The target is the bacterial large ribosomal subunit protein bL9.

Target sequence: MRVILLQDTEELGKKGDVKNVADGYARNFLFPQKLAKIATKEAIAELEKQKELEAQKAEEELKKMQELVSQIDGMEFEIIEKVDESGGLYGSINEVKIVKILKDKGFNIKKKQIKIPQPIKDLGEFPVTILFDHGLEAEIKLVVMEEKPKEEPPQP

Starting binder: GEEEEEEEEKEEVRREFEALLRIALRLMRGSGSSAGAAIVEALAIFQQERKRYRRRKGRLSQSELFRIFREAFVELLRERAR

Predicted structure:
Amino acid sequence: MRVILLQDTEELGKKGDVKNVADGYARNFLFPQKLAKIATKEAIAELEKQKELEAQKAEEELKKMQELVSQIDGMEFEIIEKVDESGGLYGSINEVKIVKILKDKGFNIKKKQIKIPQPIKDLGEFPVTILFDHGLEAEIKLVVMEEKPKEEPPQP
Amino acid sequence: GEEEEEEEEKEEVRREFEALLRIALRLMRGSGSSAGAAIVEALAIFQQERKRYRRRKGRLSQSELFRIFREAFVELLRERAR
Repeated sequence: MRVILLQDTEELGKKGDVKNVADGYARNFLFPQKLAKIATKEAIAELEKQKELEAQKAEEELKKMQELVSQIDGMEFEIIEKVDESGGLYGSINEVKIVKILKDKGFNIKKKQIKIPQPIKDLGEFPVTILFDHGLEAEIKLVVMEEKPKEEPPQP
Repeated sequence: GEEEEEEEEKEEVRREFEALLRIALRLMRGSGSSAGAAIVEALAIFQQERKRYRRRKGRLSQSELFRIFREAFVELLRERAR
């Protein structure tokens, strides 16, 4: 007869598997010990429905995670900074400053979500990784450019 | 051309995800194999494979990698219903 396993069984298979077994084995061993139940068409249909609902839930959850990450992934952010006499930044751009830059652009990212190898001290393009739940990541690019001196208005 | 290379790369990535996810789902079978527990393990696999993929300088965006991963994982969950 066909049975649905209710527990992992080393000899037969995994919880939720449908297996053909001898009738006496099912009736005298599997059913009394609640290791399996009879695989009626209704029981199989319910099992398949439950697994389909679980798959749909997983798909929905993963799509929500993807939507969250995709809002920022691949974006570029231009940053205007002053440079010192050596051509480097007066300070450095760290996680705290990146949080502020992102917030000013409408992205609410927390400090601990931001990963950079070291504080940014030079002009150029720098990849920044943003960590999300469950090991998901976005990568953005910071484009650090020199501030142009402001011209003073002409004086009479 | 580039379309054929991109589609071939997507299929290769999908096969890699499917192989790893199939092993992980098989190993989890005795642990109360809920969808939640399976998602956590699958996401750990995604993180590791994304890192490996970036190291070998693959062309696909992280968004495309996650879509391929999600589709492979959901399909494997549906296969287990049989």

All structures and binding effects described here are computed, and none is measured.

The binder's Ala35, in helix 2, rests against target Glu54, and its Ala81, in the terminal loop, against target Lys51. What is the likely effect of A35L+A81P?

Likely a gain in binding, so this mutant becomes the incumbent, on which the next is built. Leu35 keeps Glu54 and also reaches target Lys57, while Pro81 only grazes target Asp17 and Lys51. Leucine may cover the nonpolar stems of those charged side chains better than alanine, but neither substitution is tested alone.

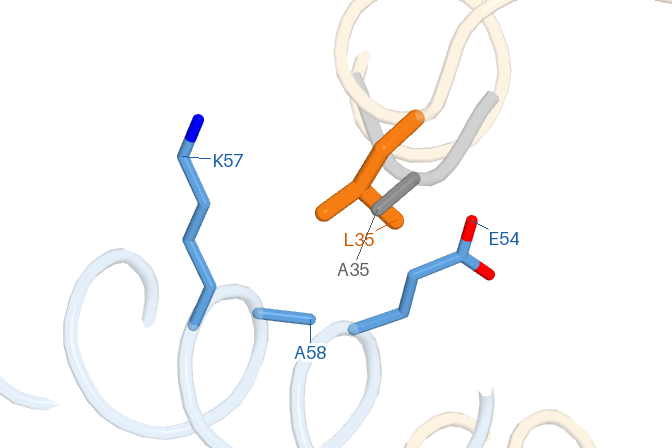
A35L beside target Glu54, Lys57 and Ala58, with the old side chain gray, the new one orange and target residues blue. These views use one predicted model apiece and draw its polar contacts as dashes; the description keeps to bonds found in a majority of the models.

Binder Val74, in helix 3, lies against target Ala55 and Glu59. Does V74L make the binder stickier?

No, it is predicted to be far less sticky, and no reliable bound structure emerges. Leucine may be too long for this close approach between helices.

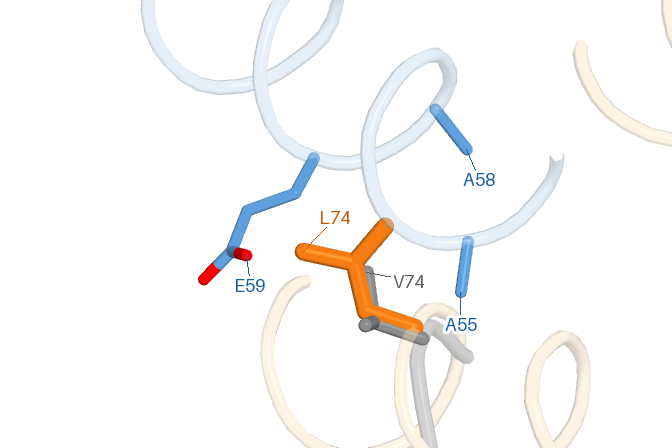
V74L overlaid on the earlier design's pose, with target Ala55, Ala58 and Glu59.

In helix 2, binder Gln47 hydrogen-bonds to the backbone of target His134 and touches Gly135. What would you expect Q47N to do to binding?

Probably strengthen it, and Asn47 joins the incumbent. It keeps both contacts and adds a hydrogen bond to the Gly135 backbone. The shorter amide seems better placed for this turn in the target.

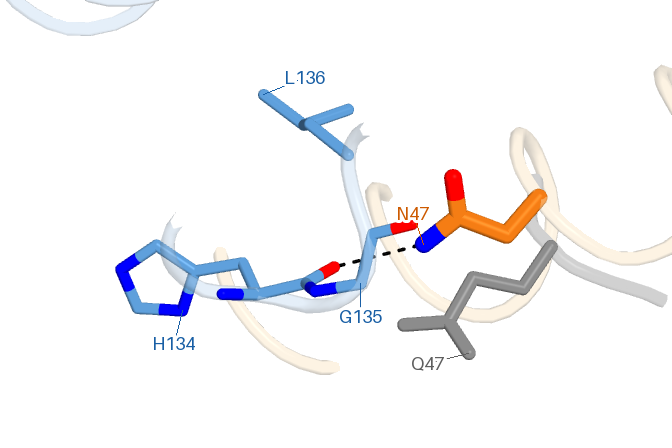
Q47N with target His134, Gly135 and Leu136.

In helix 3, binder Gln62 hydrogen-bonds to the backbone of target Glu137, and binder Phe73 leans on target Leu62. Does Q62E+F73W reduce binding?

Yes, the predicted loss is large, with no dependable placement on the target. Glutamate could be repelled by target Asp73 and Glu137, or tryptophan could crowd Leu62. The pair cannot tell us which.

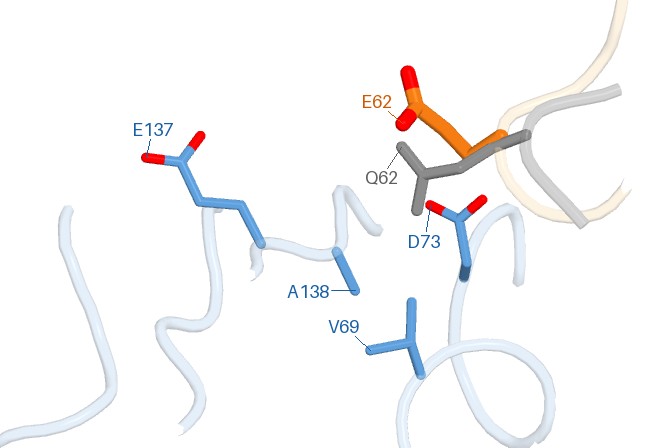
Q62E with target Val69, Asp73, Glu137 and Ala138.

Binder Arg50, in helix 2, forms a salt bridge with target Glu137 and a hydrogen bond to the Gly135 backbone. Say we introduce R50K: gain, loss or no real change?

No real change is predicted, and the incumbent stays. Lys50 merely brushes both residues, which suggests that arginine's bonds contribute little.

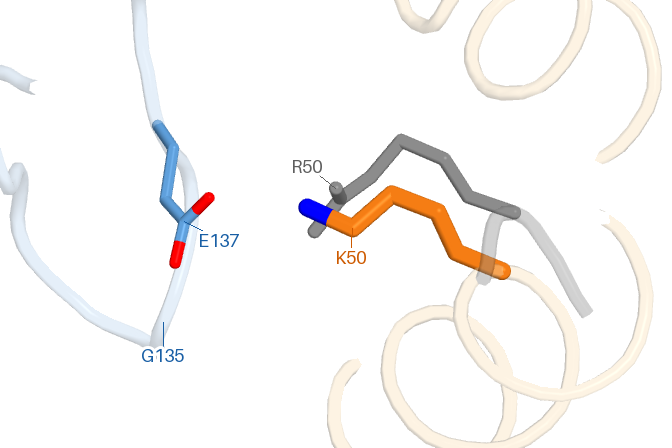
R50K with target Gly135 and Glu137.

What is the likely effect of R50H, which replaces that same bridging arginine with a short, mostly neutral ring?

Likely no real change, so Arg50 remains. His50 only skims target Gly135, and neighboring binder contacts shuffle. Even the positive charge appears dispensable, perhaps because water competes well for such polar bonds.

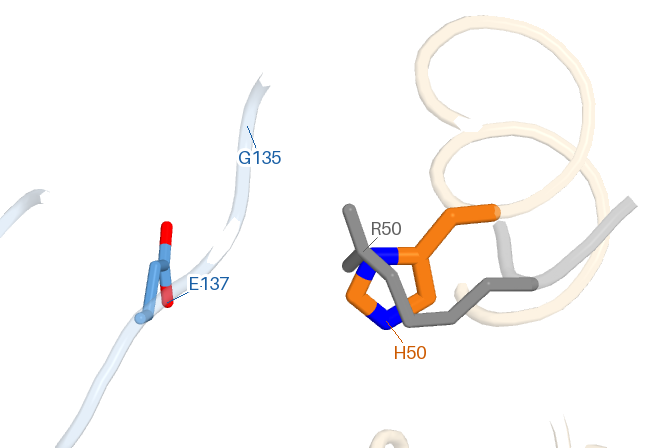
R50H with target Gly135 and Glu137.

Binder Ile39, in helix 2, sits on target Ala58, and binder Leu77, in helix 3, on target Ala55. Does I39V+L77W make the binder stickier?

No, the prediction is much weaker binding. Val39 leaves Ala58 and hardly reaches target Glu61, Leu62 and Met65, while Trp77 moves to Glu54. Binder Leu35 and Phe69 lose their hold on target Glu54 and Leu62, respectively. Either size change could upset the fit around the target helix.

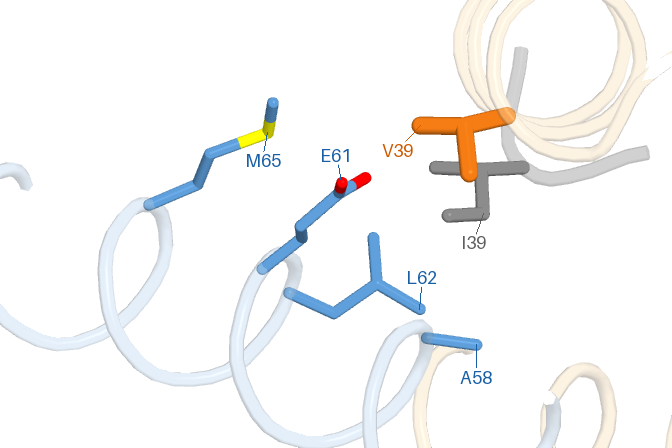
I39V with target Ala58, Glu61, Leu62 and Met65.

Binder Val40, in helix 2, makes only glancing contact with target His134. What would you expect of V40L?

Probably no effect on binding, and it is not kept. Leu40 is just as peripheral, so the extra carbon apparently finds little to cover.

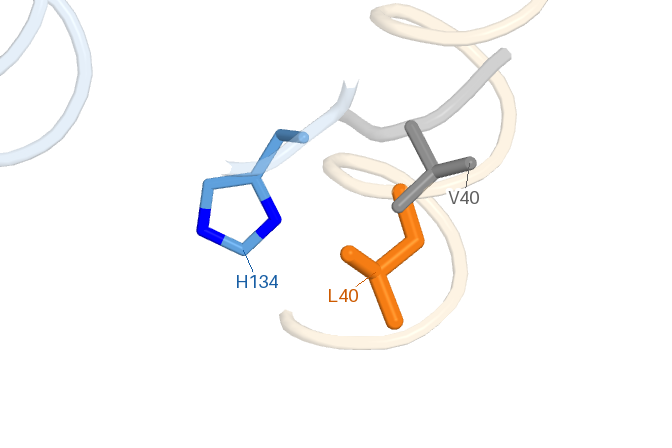
V40L with target His134.

Binder Ile39 rests on target Ala58, and binder Asn47 bonds to the backbone of target His134 and Gly135. Does I39W+N47T reduce binding?

Yes, sharply in the prediction, which yields no trustworthy complex. Tryptophan may not fit against the target helix, and threonine lacks asparagine's amide. Either could be responsible.

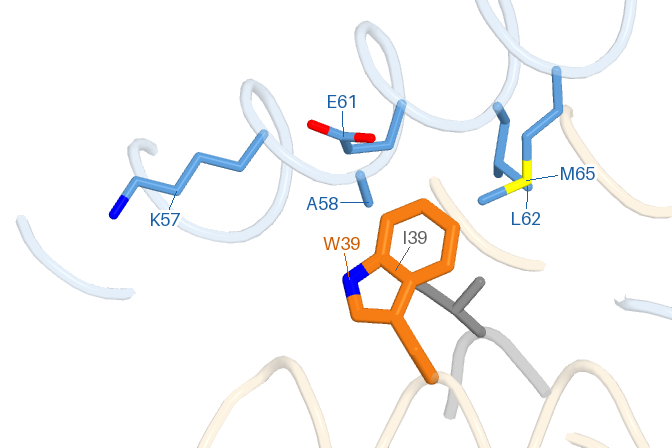
I39W with target Lys57, Ala58, Glu61, Leu62 and Met65.

Near the end of helix 3, binder Arg78 contacts target Ala55 and forms a salt bridge with Glu52. Say we introduce R78P: gain, loss or no real change?

No real change is computed, and the incumbent stands. Pro78 touches target Lys51 instead, and binder Leu77 slips off Ala55. The bridge seems expendable, and a proline this late may disturb little of the helix.

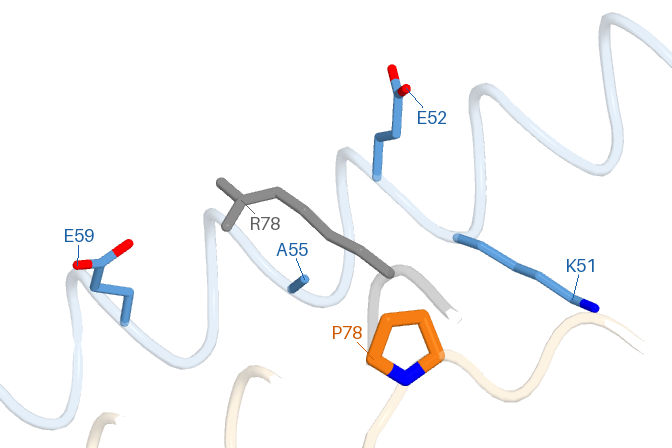
R78P with target Lys51, Glu52, Ala55 and Glu59.

Midway along helix 3, binder Arg70 pairs with target Glu59 and lies against Leu62 and the like-charged Lys63. What is the likely effect of R70P?

Likely a large loss, with no credible bound arrangement. Proline cannot donate a backbone hydrogen bond and probably distorts the helix, besides removing arginine's contacts.

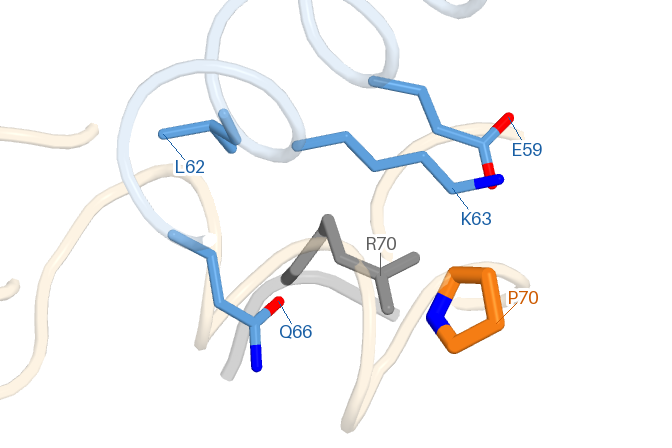
R70P overlaid on the earlier design's pose, with target Glu59, Leu62, Lys63 and Gln66.

Binder Leu43, in helix 2, nestles among target Leu62, Met65, His134 and Leu136. Does L43F make the binder stickier?

No, it is predicted to be less sticky. Phe43 touches the same residues, but binder Phe69 loses target Leu62 and binder Val74 loses target Ala55. The ring may nudge helix 3 away, suggesting that shape matters as well as hydrophobicity.

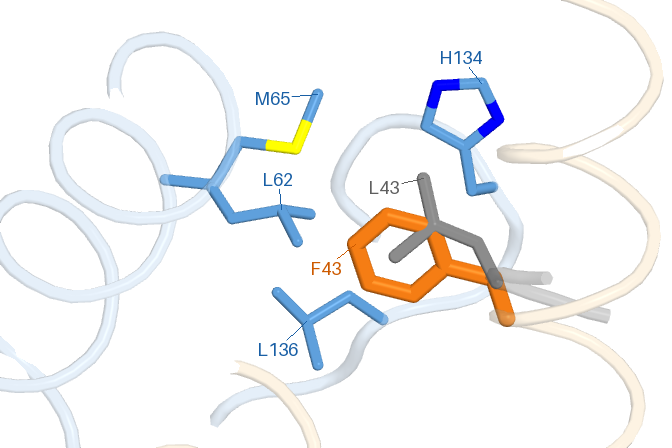
L43F with target Leu62, Met65, His134 and Leu136.

What would you expect from R78Q, which replaces the binder arginine touching target Glu52 and Ala55?

Probably no change in binding, so Arg78 stays. Gln78 keeps only Ala55. As with proline, losing the salt bridge seems to cost little.

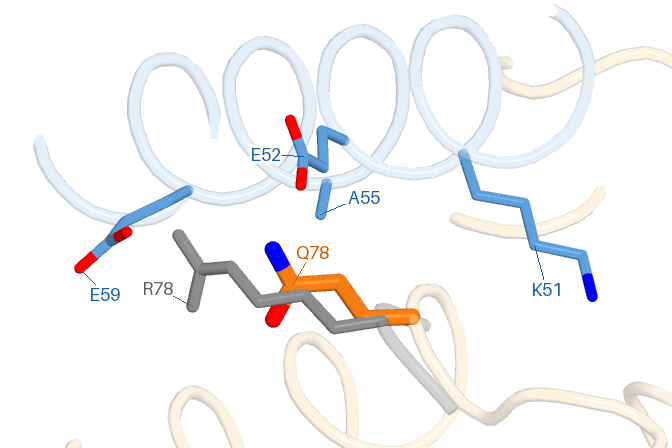
R78Q with target Lys51, Glu52, Ala55 and Glu59.

Binder Leu43 fills the patch around target Leu62, Met65, His134 and Leu136, while binder Gln62 bonds to the backbone of target Glu137. Does L43M+Q62M reduce binding?

Yes, the model predicts a loss. Met43 gives up Leu62 and Met65, and Met62 trades the hydrogen bond for contact with Leu136. Poorer filling of the patch would agree with the L43F result, although position 62 may share the blame.

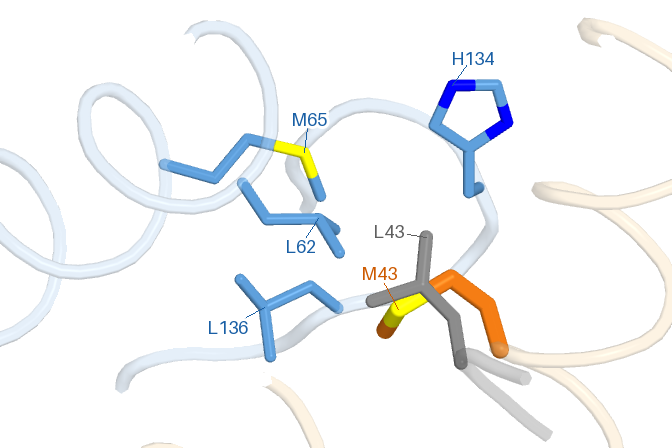
L43M with target Leu62, Met65, His134 and Leu136.

Say we introduce Q62T alone, replacing the binder glutamine bonded to the backbone of target Glu137. Gain, loss or no real change?

A predicted gain, and Thr62 enters the incumbent. It lies against target Val69 and Asp73 and hydrogen-bonds to the latter, a setting that plausibly suits a methyl group paired with a hydroxyl. Helix 2 also adjusts: binder Ile39 and Val40 settle on target His134, Asn47 shifts toward target Leu136, and Arg50 loses its bridge to Glu137.

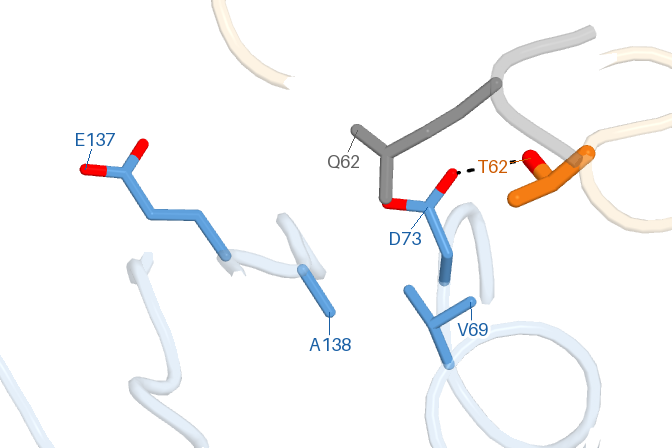
Q62T with target Val69, Asp73, Glu137 and Ala138.

The binder's terminal Arg82 scarcely reaches target Gly16. What is the likely effect of R82Q?

Likely no real change in binding, and the incumbent is retained. Gln82 makes no lasting contact, as might be expected of a loose chain end.

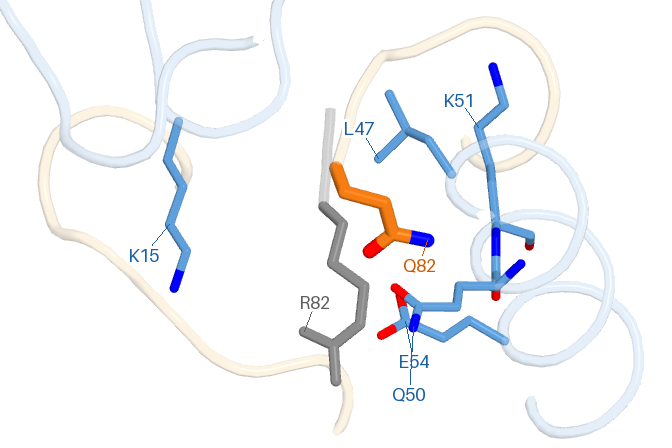
R82Q with target Lys15, Leu47, Gln50, Lys51 and Glu54.

Binder Leu35 covers target Glu54, and binder Phe66, in helix 3, is surrounded by target Leu62, Met65, Gln66, Val69 and Leu136. Does L35K+F66P make the binder stickier?

No, it is predicted to be far less sticky, and no convincing complex forms. Replacing a central aromatic ring with a helix breaker is the likelier cause, but the lysine's share is unknown.

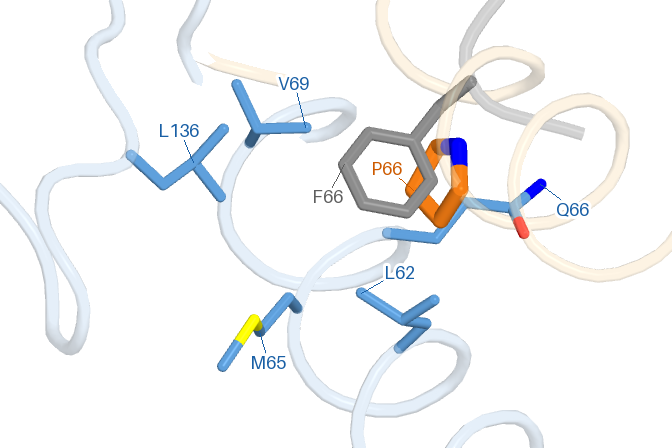
F66P overlaid on the earlier design's pose, with target Leu62, Met65, Gln66, Val69 and Leu136.

The best design carries A35L+Q47N+Q62T+A81P. It has a confidently modelled interface and is predicted to bind far better than the starting binder.

Final sequence: GEEEEEEEEKEEVRREFEALLRIALRLMRGSGSSLGAAIVEALAIFNQERKRYRRRKGRLSTSELFRIFREAFVELLRERPR

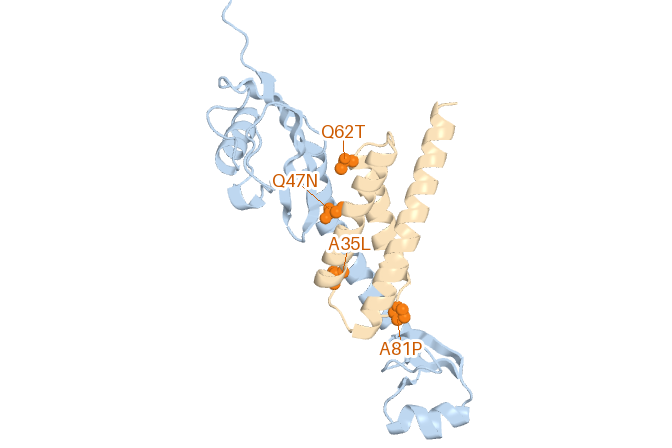
The final complex, with the target pale blue, the binder pale orange and the side chains that differ from the start as orange spheres.

The predictions favor a binder that closely covers the target's hydrophobic patch at Leu62, Met65, Val69 and Leu136. Binder Leu43 and Phe66 occupy its center, supported by Phe46, Phe69 and Phe73. Along the target helix, they favor keeping the binder's medium-sized aliphatic residues Leu35, Ile39, Val74 and Leu77, although only position 74 is tested alone.

At the patch's edge, the predictions favor short polar side chains: binder Asn47 for the target backbone near Gly135, and binder Thr62 for target Val69 and Asp73. Binder positions 40, 50, 78 and 82 tolerate the changes tried, even where a salt bridge disappears. The things to avoid are extra bulk at 43 or 74 and proline within the contacting stretch of helix 3, as at 70 and probably 66. Tryptophan at 39, 73 or 77 is also suspect, though the evidence comes only from paired substitutions.